# Fitting a nanobody to the bacterial toxin HicA

An exposed protein sheet poses a mixed chemical problem: greasy side chains that favor burial lie beside charges and backbone groups that need polar partners once water is displaced. This site on a bacterial HicA family toxin, from a type II toxin-antitoxin system, offered valines and isoleucines among arginines, a lysine and a histidine, bordered by a short loop.

Target sequence: MARLKPLPFREIKRRLELKGFVEASQRGSHVKFIRRSLTSIDTVVVPKKTEVPVGTLRSILSQAHIRPEDWDRLE

Starting nanobody: EVQLVESGGGLVQPGGSLTLSCAASGFDFSEYDLAWYRQAPGKKRELVAYILDNGRTIYMKSVKGRFTISRDNAKNSVYLQMNSLRAEDTAVYYCAAATFDPDDQYWGQGTLVTVSS

Backbone model:
Amino acid sequence: MARLKPLPFREIKRRLELKGFVEASQRGSHVKFIRRSLTSIDTVVVPKKTEVPVGTLRSILSQAHIRPEDWDRLE
Amino acid sequence: EVQLVESGGGLVQPGGSLTLSCAASGFDFSEYDLAWYRQAPGKKRELVAYILDNGRTIYMKSVKGRFTISRDNAKNSVYLQMNSLRAEDTAVYYCAAATFDPDDQYWGQGTLVTVSS
């Protein structure tokens, strides 16, 4: 399992955008990103925090269908 | 109880038009993204069109320019206007609703659209 570390919203946004996500909407302190796939849409919600904890980040990667090794390469 | 009820399906000739409707209840409609998916016999369910809570729309390439998704938050309804229908558009069409919570997805029972001469 890849070693996930807490990250700020800014870095999570940067990495999601590198994986083809775009910022689509915002509700309060939460931002929705979307990426169209061949037959569906991937959606992921990221809190606007200076430190997003590992548990939340693991959920973000699961929602985004991003493998931990691919995520780590975006550093 | 959350419900999504599709209507408007039927038999139509190639080149024809249909409007699908989906009436929603049991949740705060304005907070949800809405989508139409379709499933042809023996195929996987695929996205057709998606409309976000802020009104932004996304279409699959195969339907862009022919289909239009819209929502009316006052009526808790989402629509799919289908023009220039083709035989390959034959499928069961499903209304779906999703939120910022990935476990909060709801599906209708589907409405059959058959495009045949």
């Amino acid at each position: 399992m890849a070693r996930l570390k807490p990250l700020p919203f800014r870095e999570i946004k940067r990495r999601l955008e590198l994986k083809g996500f775009v910022e689509a909407s915002q509700r309060g302190s939460h931002v929705k990103f979307i990426r169209r796939s061949l037959t569906s849409i991937d959606t992921v919600v990221v809190p606007k925090k200076t430190e997003v904890p590992v548990g939340t980040l693991r959920s973000i990667l699961s929602q985004a269908h991003i493998r931990p090794e691919d995520w780590d390469r975006l550093e | 109880e959350v419900q999504l009820v599709e209507s408007g399906g039927g038999l139509v000739q190639p080149g024809g038009s249909l409007t699908l409707s989906c009436a929603a209840s049991g949740f705060d409609f304005s907070e949800y993204d809405l989508a139409w998916y379709r499933q042809a016999p023996g195929k996987k369910r695929e996205l057709v069109a998606y409309i976000l809570d802020n009104g932004r729309t996304i279409y699959m390439k195969s339907v862009k320019g022919r289909f239009t998704i819209s929502r009316d938050n006052a009526k808790n309804s989402v629509y799919l206007q289908m023009n220039s229908l083709r035989a390959e558009d034959t499928a069961v069409y499903y209304c779906a609703a999703a939120t910022f919570d990935p476990d909060d997805q709801y599906w209708g029972q589907g409405t059959l659209v058959t495009v045949s001469s």

All structures and effects on binding here were a prediction model's presumably reasonable guesses, and none was measured. Numbering runs sequentially along each chain, following no antibody scheme, and residues belong to the nanobody unless assigned to the target.

The nanobody began with its three binding loops (CDR1, CDR2 and CDR3) on the target's strands and its framework against the target's loop. Each step altered the parent, meaning the best design so far.

## Step 1: Asparagine 54 to tryptophan, tyrosine 59 to phenylalanine

In CDR2, Asn54 hydrogen-bonded to the backbone of target Ala24, and the backbone of Tyr59 to target Arg36. The substitutions appeared to impair predicted binding, and the parent stayed. The variant could not be placed reliably, perhaps because bulky tryptophan could not reproduce asparagine's bond.

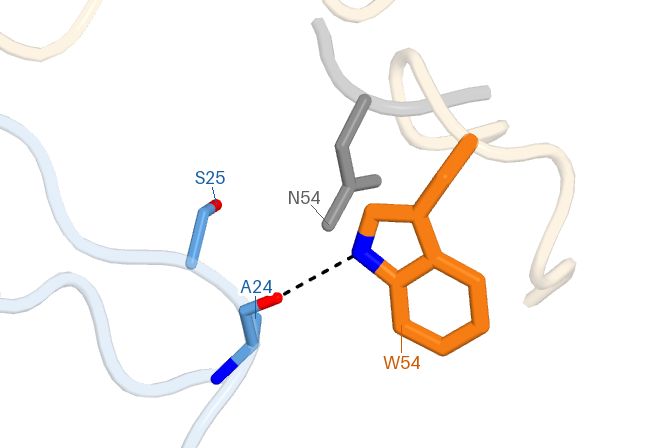
Asparagine 54 to tryptophan, with the old side chain gray, the new one orange, and target Ala24 and Ser25 blue. Throughout, dashed lines are the polar contacts of just the one model drawn; some don't hold up in repeat predictions, and the text doesn't count them.

## Step 2: Aspartate 101 to phenylalanine

Asp101 in CDR3 had no steady partner on the target. Against the parent, phenylalanine gave stronger predicted binding and was kept. Its ring lay against target His30 and Val45, while neighboring Phe100 gained target Gln26 and His30. The paired rings probably covered this partly hydrophobic patch better than one could.

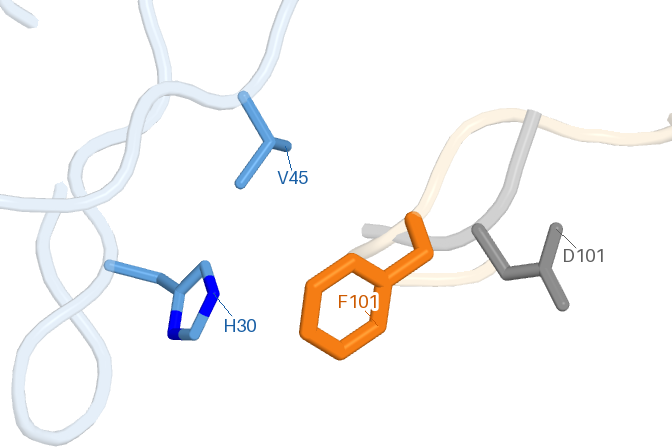
Aspartate 101 to phenylalanine, beside target His30 and Val45.

## Step 3: Tyrosine 59 to glycine

Tyr59 bonded to target Arg36 through its backbone. With glycine, predicted binding stayed about level, and the parent was retained. The bond survived, and framework Met60 gained contact with target Ser40, suggesting that the tyrosine ring contributed little.

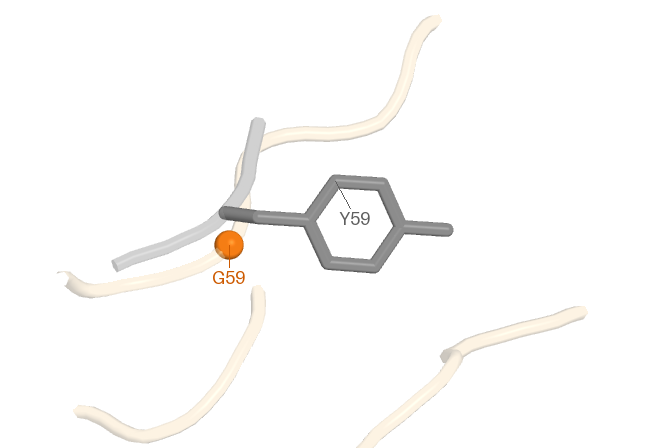
Tyrosine 59 to glycine, with no target residue close enough to draw.

## Step 4: Aspartate 33 to glutamine, isoleucine 58 to valine, phenylalanine 100 to threonine, phenylalanine 101 to glutamine

Asp33 in CDR1 formed a salt bridge with target Lys32, Ile58 in CDR2 touched target Ile34, and both phenylalanines covered target His30 and Val45. According to the model, this set likely diminished binding greatly, and it was dropped. No dependable complex emerged, plausibly because a charge pair and both rings vanished together.

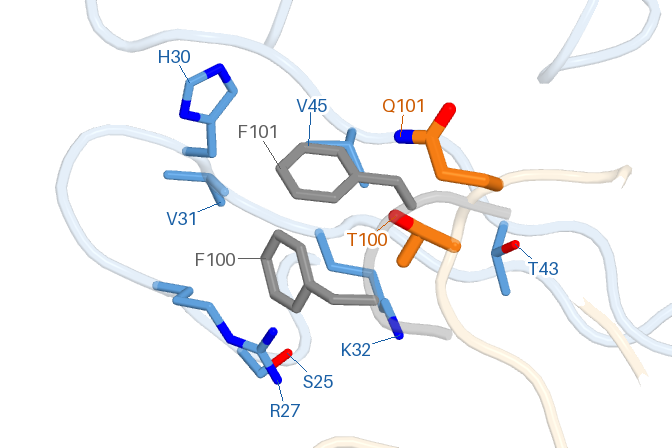
Phenylalanine 100 to threonine and phenylalanine 101 to glutamine, overlaid on the parent's pose near target His30, Lys32 and Val45.

## Step 5: Glutamate 31 to threonine, tyrosine 50 to arginine, phenylalanine 100 to tyrosine, proline 102 to serine

Glu31 in CDR1 paired with target Arg27, and Tyr50 in CDR2 rested on target Ile41. Phe100 covered its patch, while Pro102 touched target Thr43 and Gln63. The set appeared to impair modelled binding severely and was discarded. Its placement was uncertain, though arginine seemed ill suited to a hydrophobic contact on a basic surface.

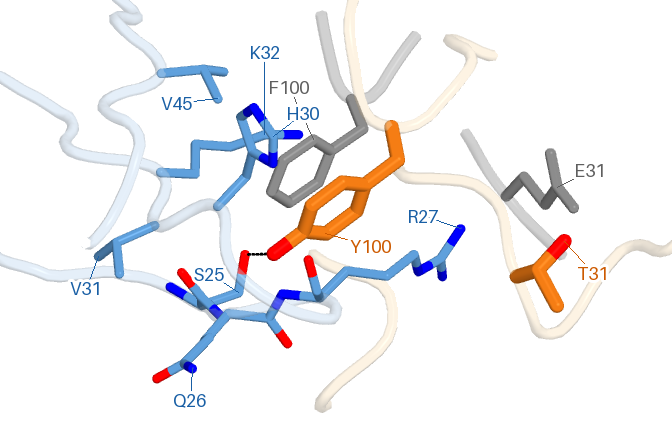
Phenylalanine 100 to tyrosine and glutamate 31 to threonine, near target Arg27, His30 and Lys32.

## Step 6: Asparagine 54 to serine, phenylalanine 100 to glutamine

Asn54 bonded to target Ala24, and Phe100 spanned target Gln26, Arg27, His30, Lys32 and Val45. Predicted binding was weaker than the parent's, so neither substitution advanced. Ser54 only grazed target Ser25, and Gln100 kept only target Val45. Although Asp53 settled against target Arg27, Phe101 lost its contacts, suggesting that one ring had helped position the other.

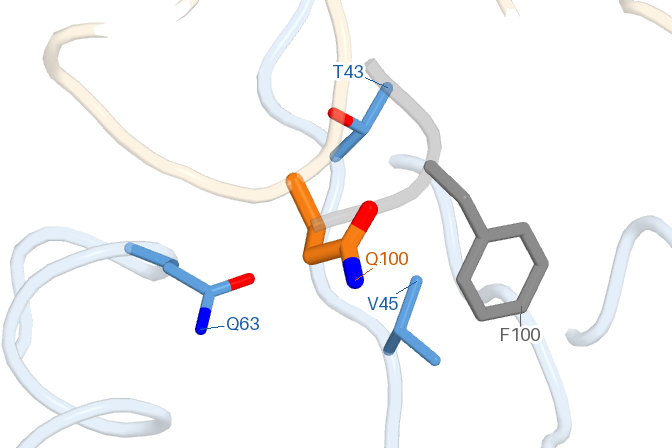
Phenylalanine 100 to glutamine near target Thr43, Val45 and Gln63, with the parent overlaid on the new pose.

## Step 7: Aspartate 33 to glycine, phenylalanine 100 to glycine, phenylalanine 101 to tyrosine, proline 102 to leucine

Asp33 paired with target Lys32, while the CDR3 residues covered target His30, Val45, Gln63 and their surroundings. Predicted binding went down sharply, and the parent stood. No convincing arrangement was found, probably because glycines could replace neither the charge nor the aromatic surface.

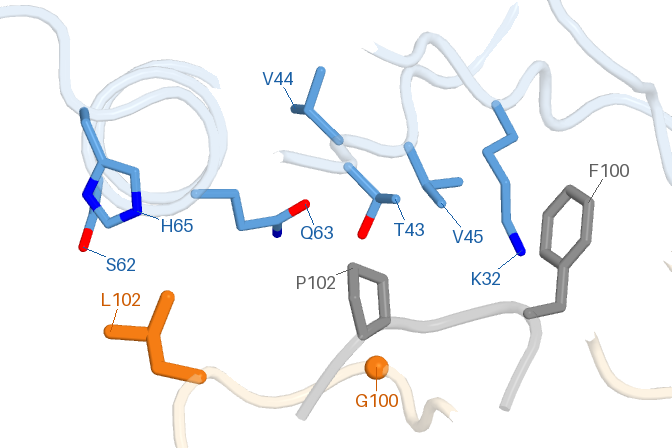
Phenylalanine 100 to glycine and proline 102 to leucine, overlaid on the parent's pose near target Lys32, Val45 and Gln63.

## Step 8: Aspartate 33 to glutamate, isoleucine 58 to valine

Asp33 paired with target Lys32, and Ile58 leaned on target Ile34. By the model's account, these substitutions likely enhanced binding, and both were kept. Glu33 preserved the salt bridge and also lay against the lysine, Val58 met target Ile41, and Phe100 reached target Ser25. Changing size while conserving chemistry may have improved the fit, though neither substitution was tested alone.

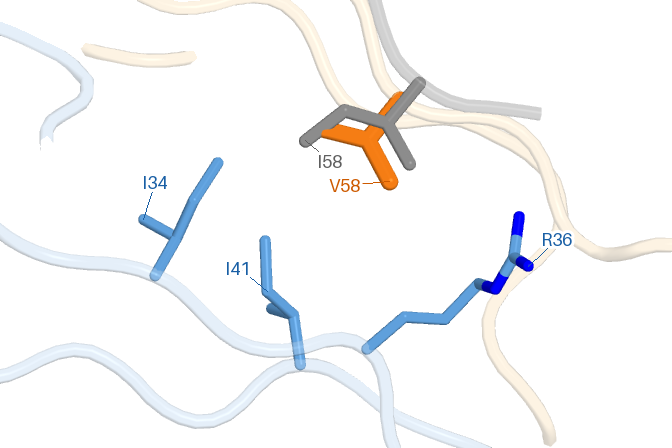
Isoleucine 58 to valine, near target Ile34, Arg36 and Ile41.

## Step 9: Aspartate 53 to leucine, phenylalanine 100 to asparagine, phenylalanine 101 to histidine, proline 102 to histidine

Asp53 in CDR2 formed a salt bridge with target Arg27, and the CDR3 residues all touched target Val45. The set appeared to impair predicted binding badly and was rejected. The complex was unresolved, but losing an acid while making the hydrophobic loop polar was a plausible cause.

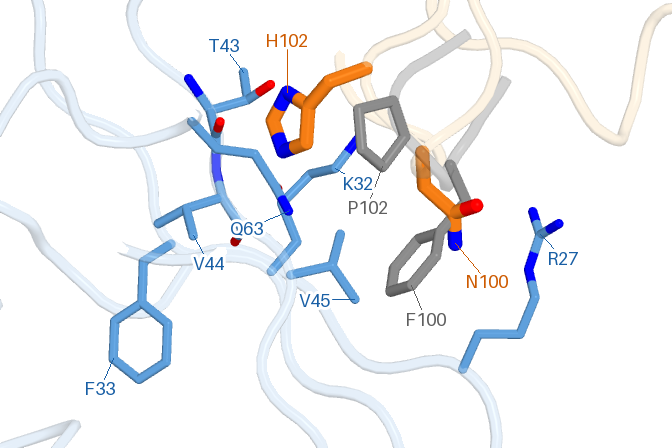
Phenylalanine 100 to asparagine and proline 102 to histidine, overlaid on the parent's pose near target Lys32, Val45 and Gln63.

## Step 10: Arginine 56 to valine, glutamine 105 to aspartate

Arg56 in CDR2 bonded to the backbone of target Glu23 and touched target Ala24, whereas Gln105 in CDR3 had no lasting contact. Compared with the parent, modelled binding was far weaker, and the pair was dropped. No trustworthy placement remained, possibly because valine's side chain could not supply arginine's hydrogen bond.

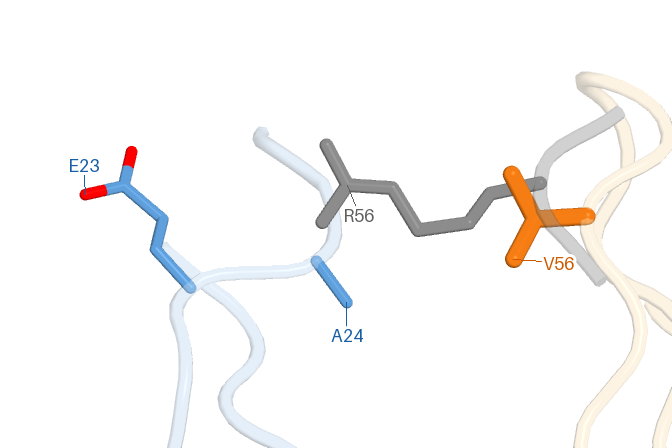
Arginine 56 to valine, beside target Glu23 and Ala24.

## Step 11: Aspartate 53 to glutamate

Asp53 paired with target Arg27. With glutamate, predicted binding fell steeply, so aspartate stayed. Glu53 merely brushed the arginine, although framework Lys61 gained contact with target Arg36. The extra methylene probably misplaced the charge in this parent.

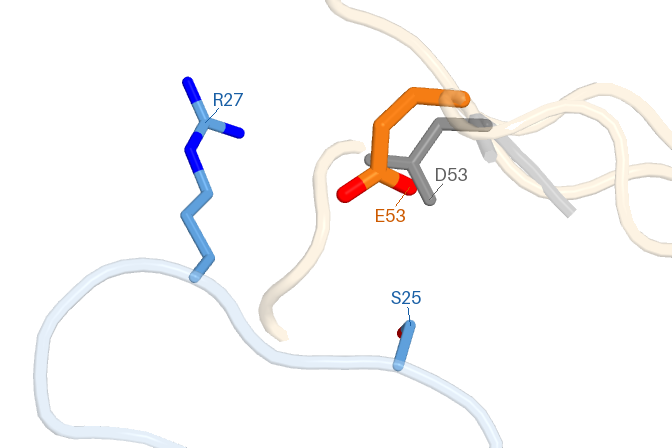
Aspartate 53 to glutamate, beside target Ser25 and Arg27.

## Step 12: Glutamate 33 to aspartate, aspartate 53 to glutamate, threonine 57 to isoleucine, threonine 99 to aspartate

Glu33 paired with target Lys32 and Asp53 with target Arg27. Thr57 in CDR2 had no regular partner, and Thr99 in CDR3 grazed target Lys32. The model indicated that this set likely enhanced binding, and it became the parent.

Asp33 held the lysine, Glu53 hydrogen-bonded to target Ser25, and Asp99 formed a salt bridge with target Arg27. Ile57 remained unengaged, while Phe100 lost target Ser25 and a backbone bond to target Lys32. By taking over the arginine, Asp99 may have made the previously costly Glu53 acceptable.

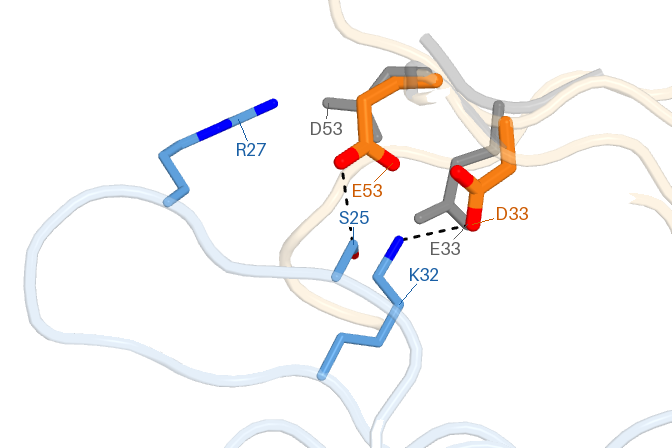
Aspartate 53 to glutamate and glutamate 33 to aspartate, near target Ser25, Arg27 and Lys32.

## Step 13: Tyrosine 50 to arginine, aspartate 99 to threonine

Tyr50 rested on target Ile41, and Asp99 paired with target Arg27. The substitutions appeared to impair computed binding greatly and were discarded. No reliable structure resulted, and either could have been responsible: Arg50 had featured in step 5, and Thr99 alongside Glu53 in step 11.

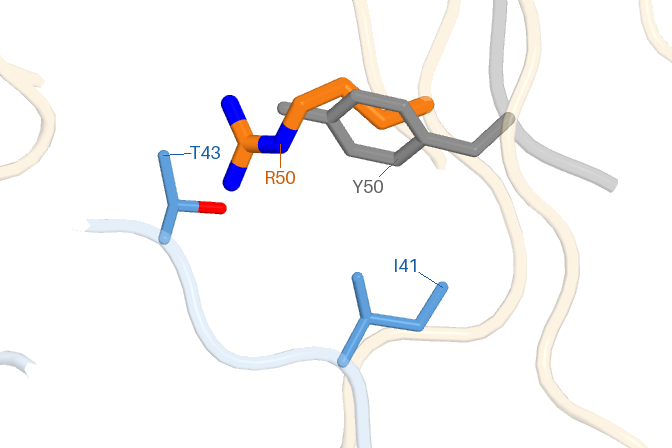
Tyrosine 50 to arginine, beside target Ile41 and Thr43.

## Step 14: Aspartate 104 to isoleucine

Asp104 in CDR3 made no steady target contact. Relative to the parent, isoleucine gave far weaker predicted binding and was rejected. The variant had no clear placement, and contacts did not explain the loss. Aspartate may have supported the loop's shape or a favorable overall charge.

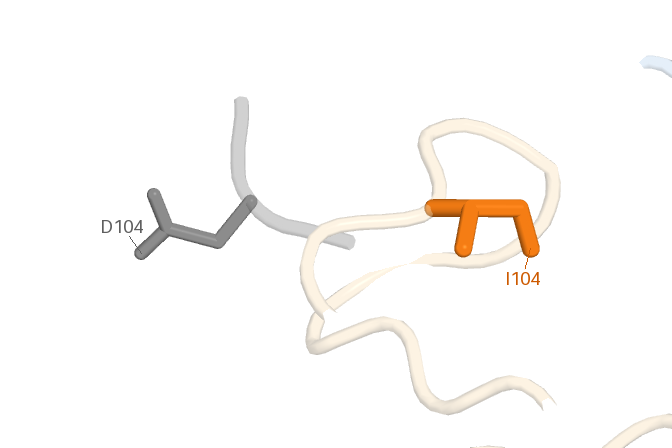
Aspartate 104 to isoleucine, overlaid on the parent's pose, with no target residue close enough to draw.

## Step 15: Leucine 52 to glutamine

Leu52 in CDR2 sat against target Ala24. With glutamine, modelled binding dropped sharply, so leucine stayed. Gln52 only skimmed target Ala24, Ser25, Lys32 and Ile34, and Met60 lost target Arg36 and Thr39. A polar amide was probably a poor replacement at this hydrophobic contact.

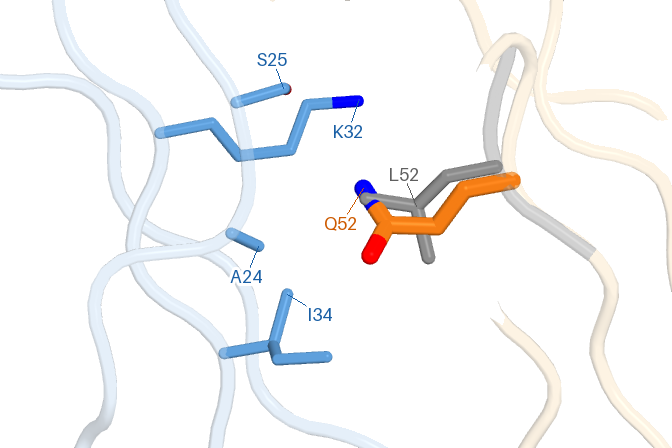
Leucine 52 to glutamine, among target Ala24, Ser25, Lys32 and Ile34.

## Step 16: Aspartate 99 to tryptophan, phenylalanine 100 to glutamate

Asp99 paired with target Arg27, beside the patch under Phe100. Judging from the model, the pair likely diminished binding greatly, and it was dropped. Trp99 found no stable partner, Glu100 retained only target Val45, and Phe101 lost target His30, though Glu31 gained packing against target Arg27. The acid and the ring apparently could not trade places.

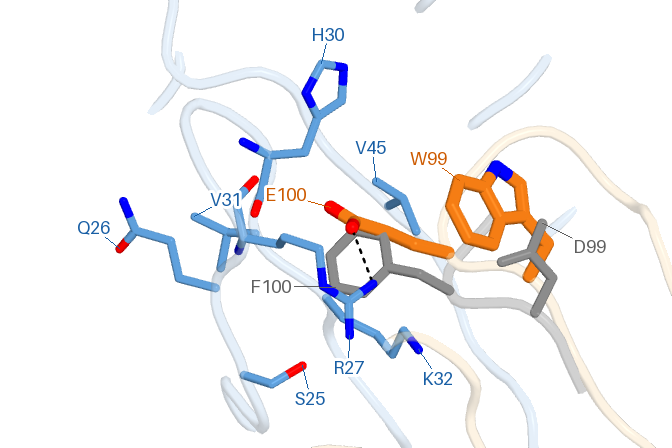
Phenylalanine 100 to glutamate and aspartate 99 to tryptophan, near target Arg27, His30 and Val45.

## Step 17: Aspartate 33 to glutamate, glutamate 53 to serine, valine 58 to glutamate, aspartate 99 to glutamate

Asp33, Glu53 and Asp99 engaged target Lys32, Ser25 and Arg27 respectively, and Val58 touched target Arg36 and Ile41. The set appeared to impair predicted binding severely, and the parent remained.

Both salt bridges survived, Glu58 added another with target Arg36, Tyr50 bonded to target Lys32, and Lys61 to target Ser37. However, position 58 left target Ile41, Ser53 scarcely reached target Ser25, Glu31 lost target Arg27, and framework Glu46 lost target Thr39. Those losses presumably outweighed the new polar contacts.

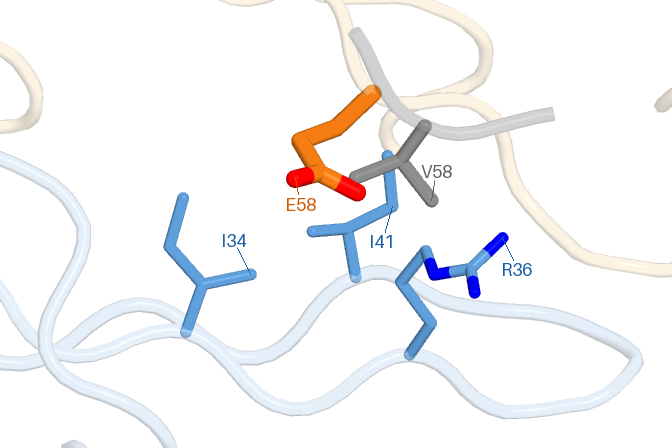
Valine 58 to glutamate, near target Ile34, Arg36 and Ile41.

## Step 18: Aspartate 28 to threonine, alanine 98 to phenylalanine, proline 102 to glycine, glutamine 105 to glutamate

Pro102 touched target Val45 and Gln63, while Asp28 in CDR1 and Ala98 and Gln105 in CDR3 had no steady partners. Against the parent, predicted binding was stronger, and all four substitutions were kept.

None of the new residues consistently touched the target. Framework Tyr37 gained a hydrogen bond to target Ser40 and Phe100 regained its backbone bond to target Lys32, while Val58 lost target Arg36 and Asp99 lost its salt bridge. CDR3 may have settled differently, but the contacts did not single out a cause.

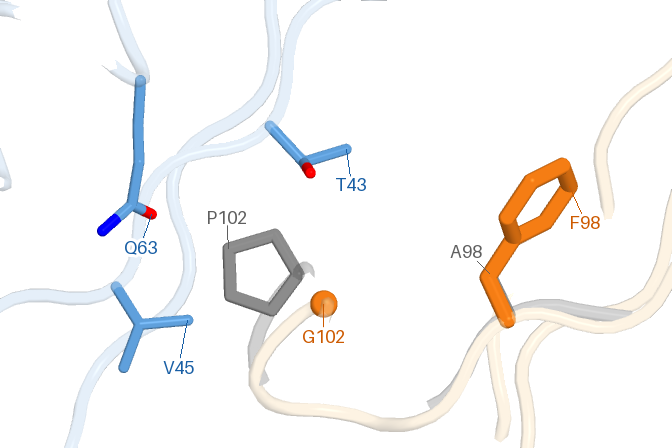
Proline 102 to glycine and alanine 98 to phenylalanine, with target Thr43, Val45 and Gln63.

## Step 19: Aspartate 33 to arginine, asparagine 54 to proline, valine 58 to phenylalanine, phenylalanine 100 to asparagine

Asp33 and Phe100 both engaged target Lys32, Asn54 bonded to target Ala24, and Val58 touched target Ile41. Predicted binding went down steeply, and the set was discarded. No credible complex formed, plausibly because arginine would repel the lysine while a hydrogen bond and a ring were also removed.

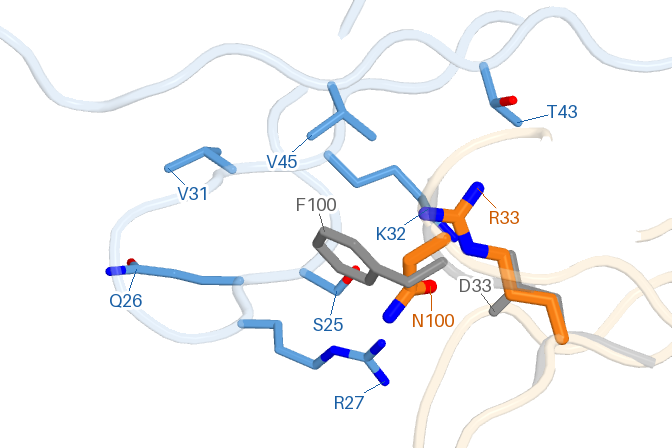
Phenylalanine 100 to asparagine and aspartate 33 to arginine, overlaid on the parent's pose near target Arg27, Lys32 and Val45.

## The resulting design and the target's preferences

The best design came from step 18 and was predicted to bind far better than the start. It carried Thr28, Glu53, Ile57, Val58, Phe98, Asp99, Phe101, Gly102 and Glu105.

Final nanobody: EVQLVESGGGLVQPGGSLTLSCAASGFTFSEYDLAWYRQAPGKKRELVAYILENGRIVYMKSVKGRFTISRDNAKNSVYLQMNSLRAEDTAVYYCAAFDFFGDDEYWGQGTLVTVSS

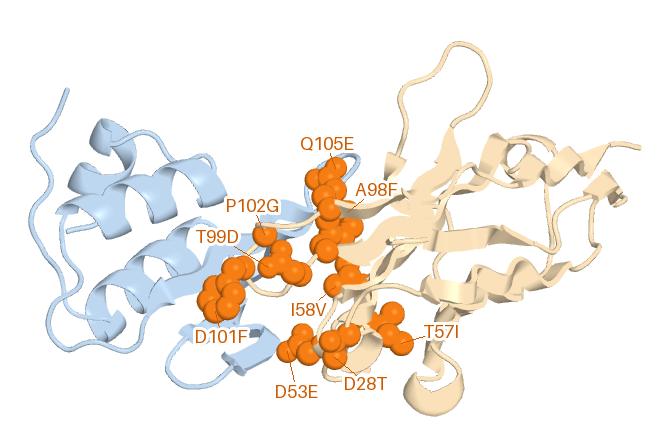
The final complex, with the target pale blue, the nanobody pale orange, and side chains that differ from the start as orange spheres.

The predictions favored phenylalanines at nanobody positions 100 and 101 over target His30 and Val45, with an acid at 33 facing target Lys32. Along target Glu23 to Ser25, they favored hydrophobic Leu52 and hydrogen bonds from Asn54 and Arg56, with Glu53 accepted only alongside other substitutions. Tyr50 and a small hydrophobic residue at 58 covered target Ile41, while framework Tyr37, Glu46, Leu47 and Met60 held the target's loop. Position 59 seemed to need only its backbone.

The predictions argued against making the hydrophobic contacts polar, removing the acid at 33 or replacing Phe100, although much of that evidence came from combined substitutions. They also cautioned against trading packing for extra salt bridges, or assuming that a residue without target contacts, such as Asp104, was free to change.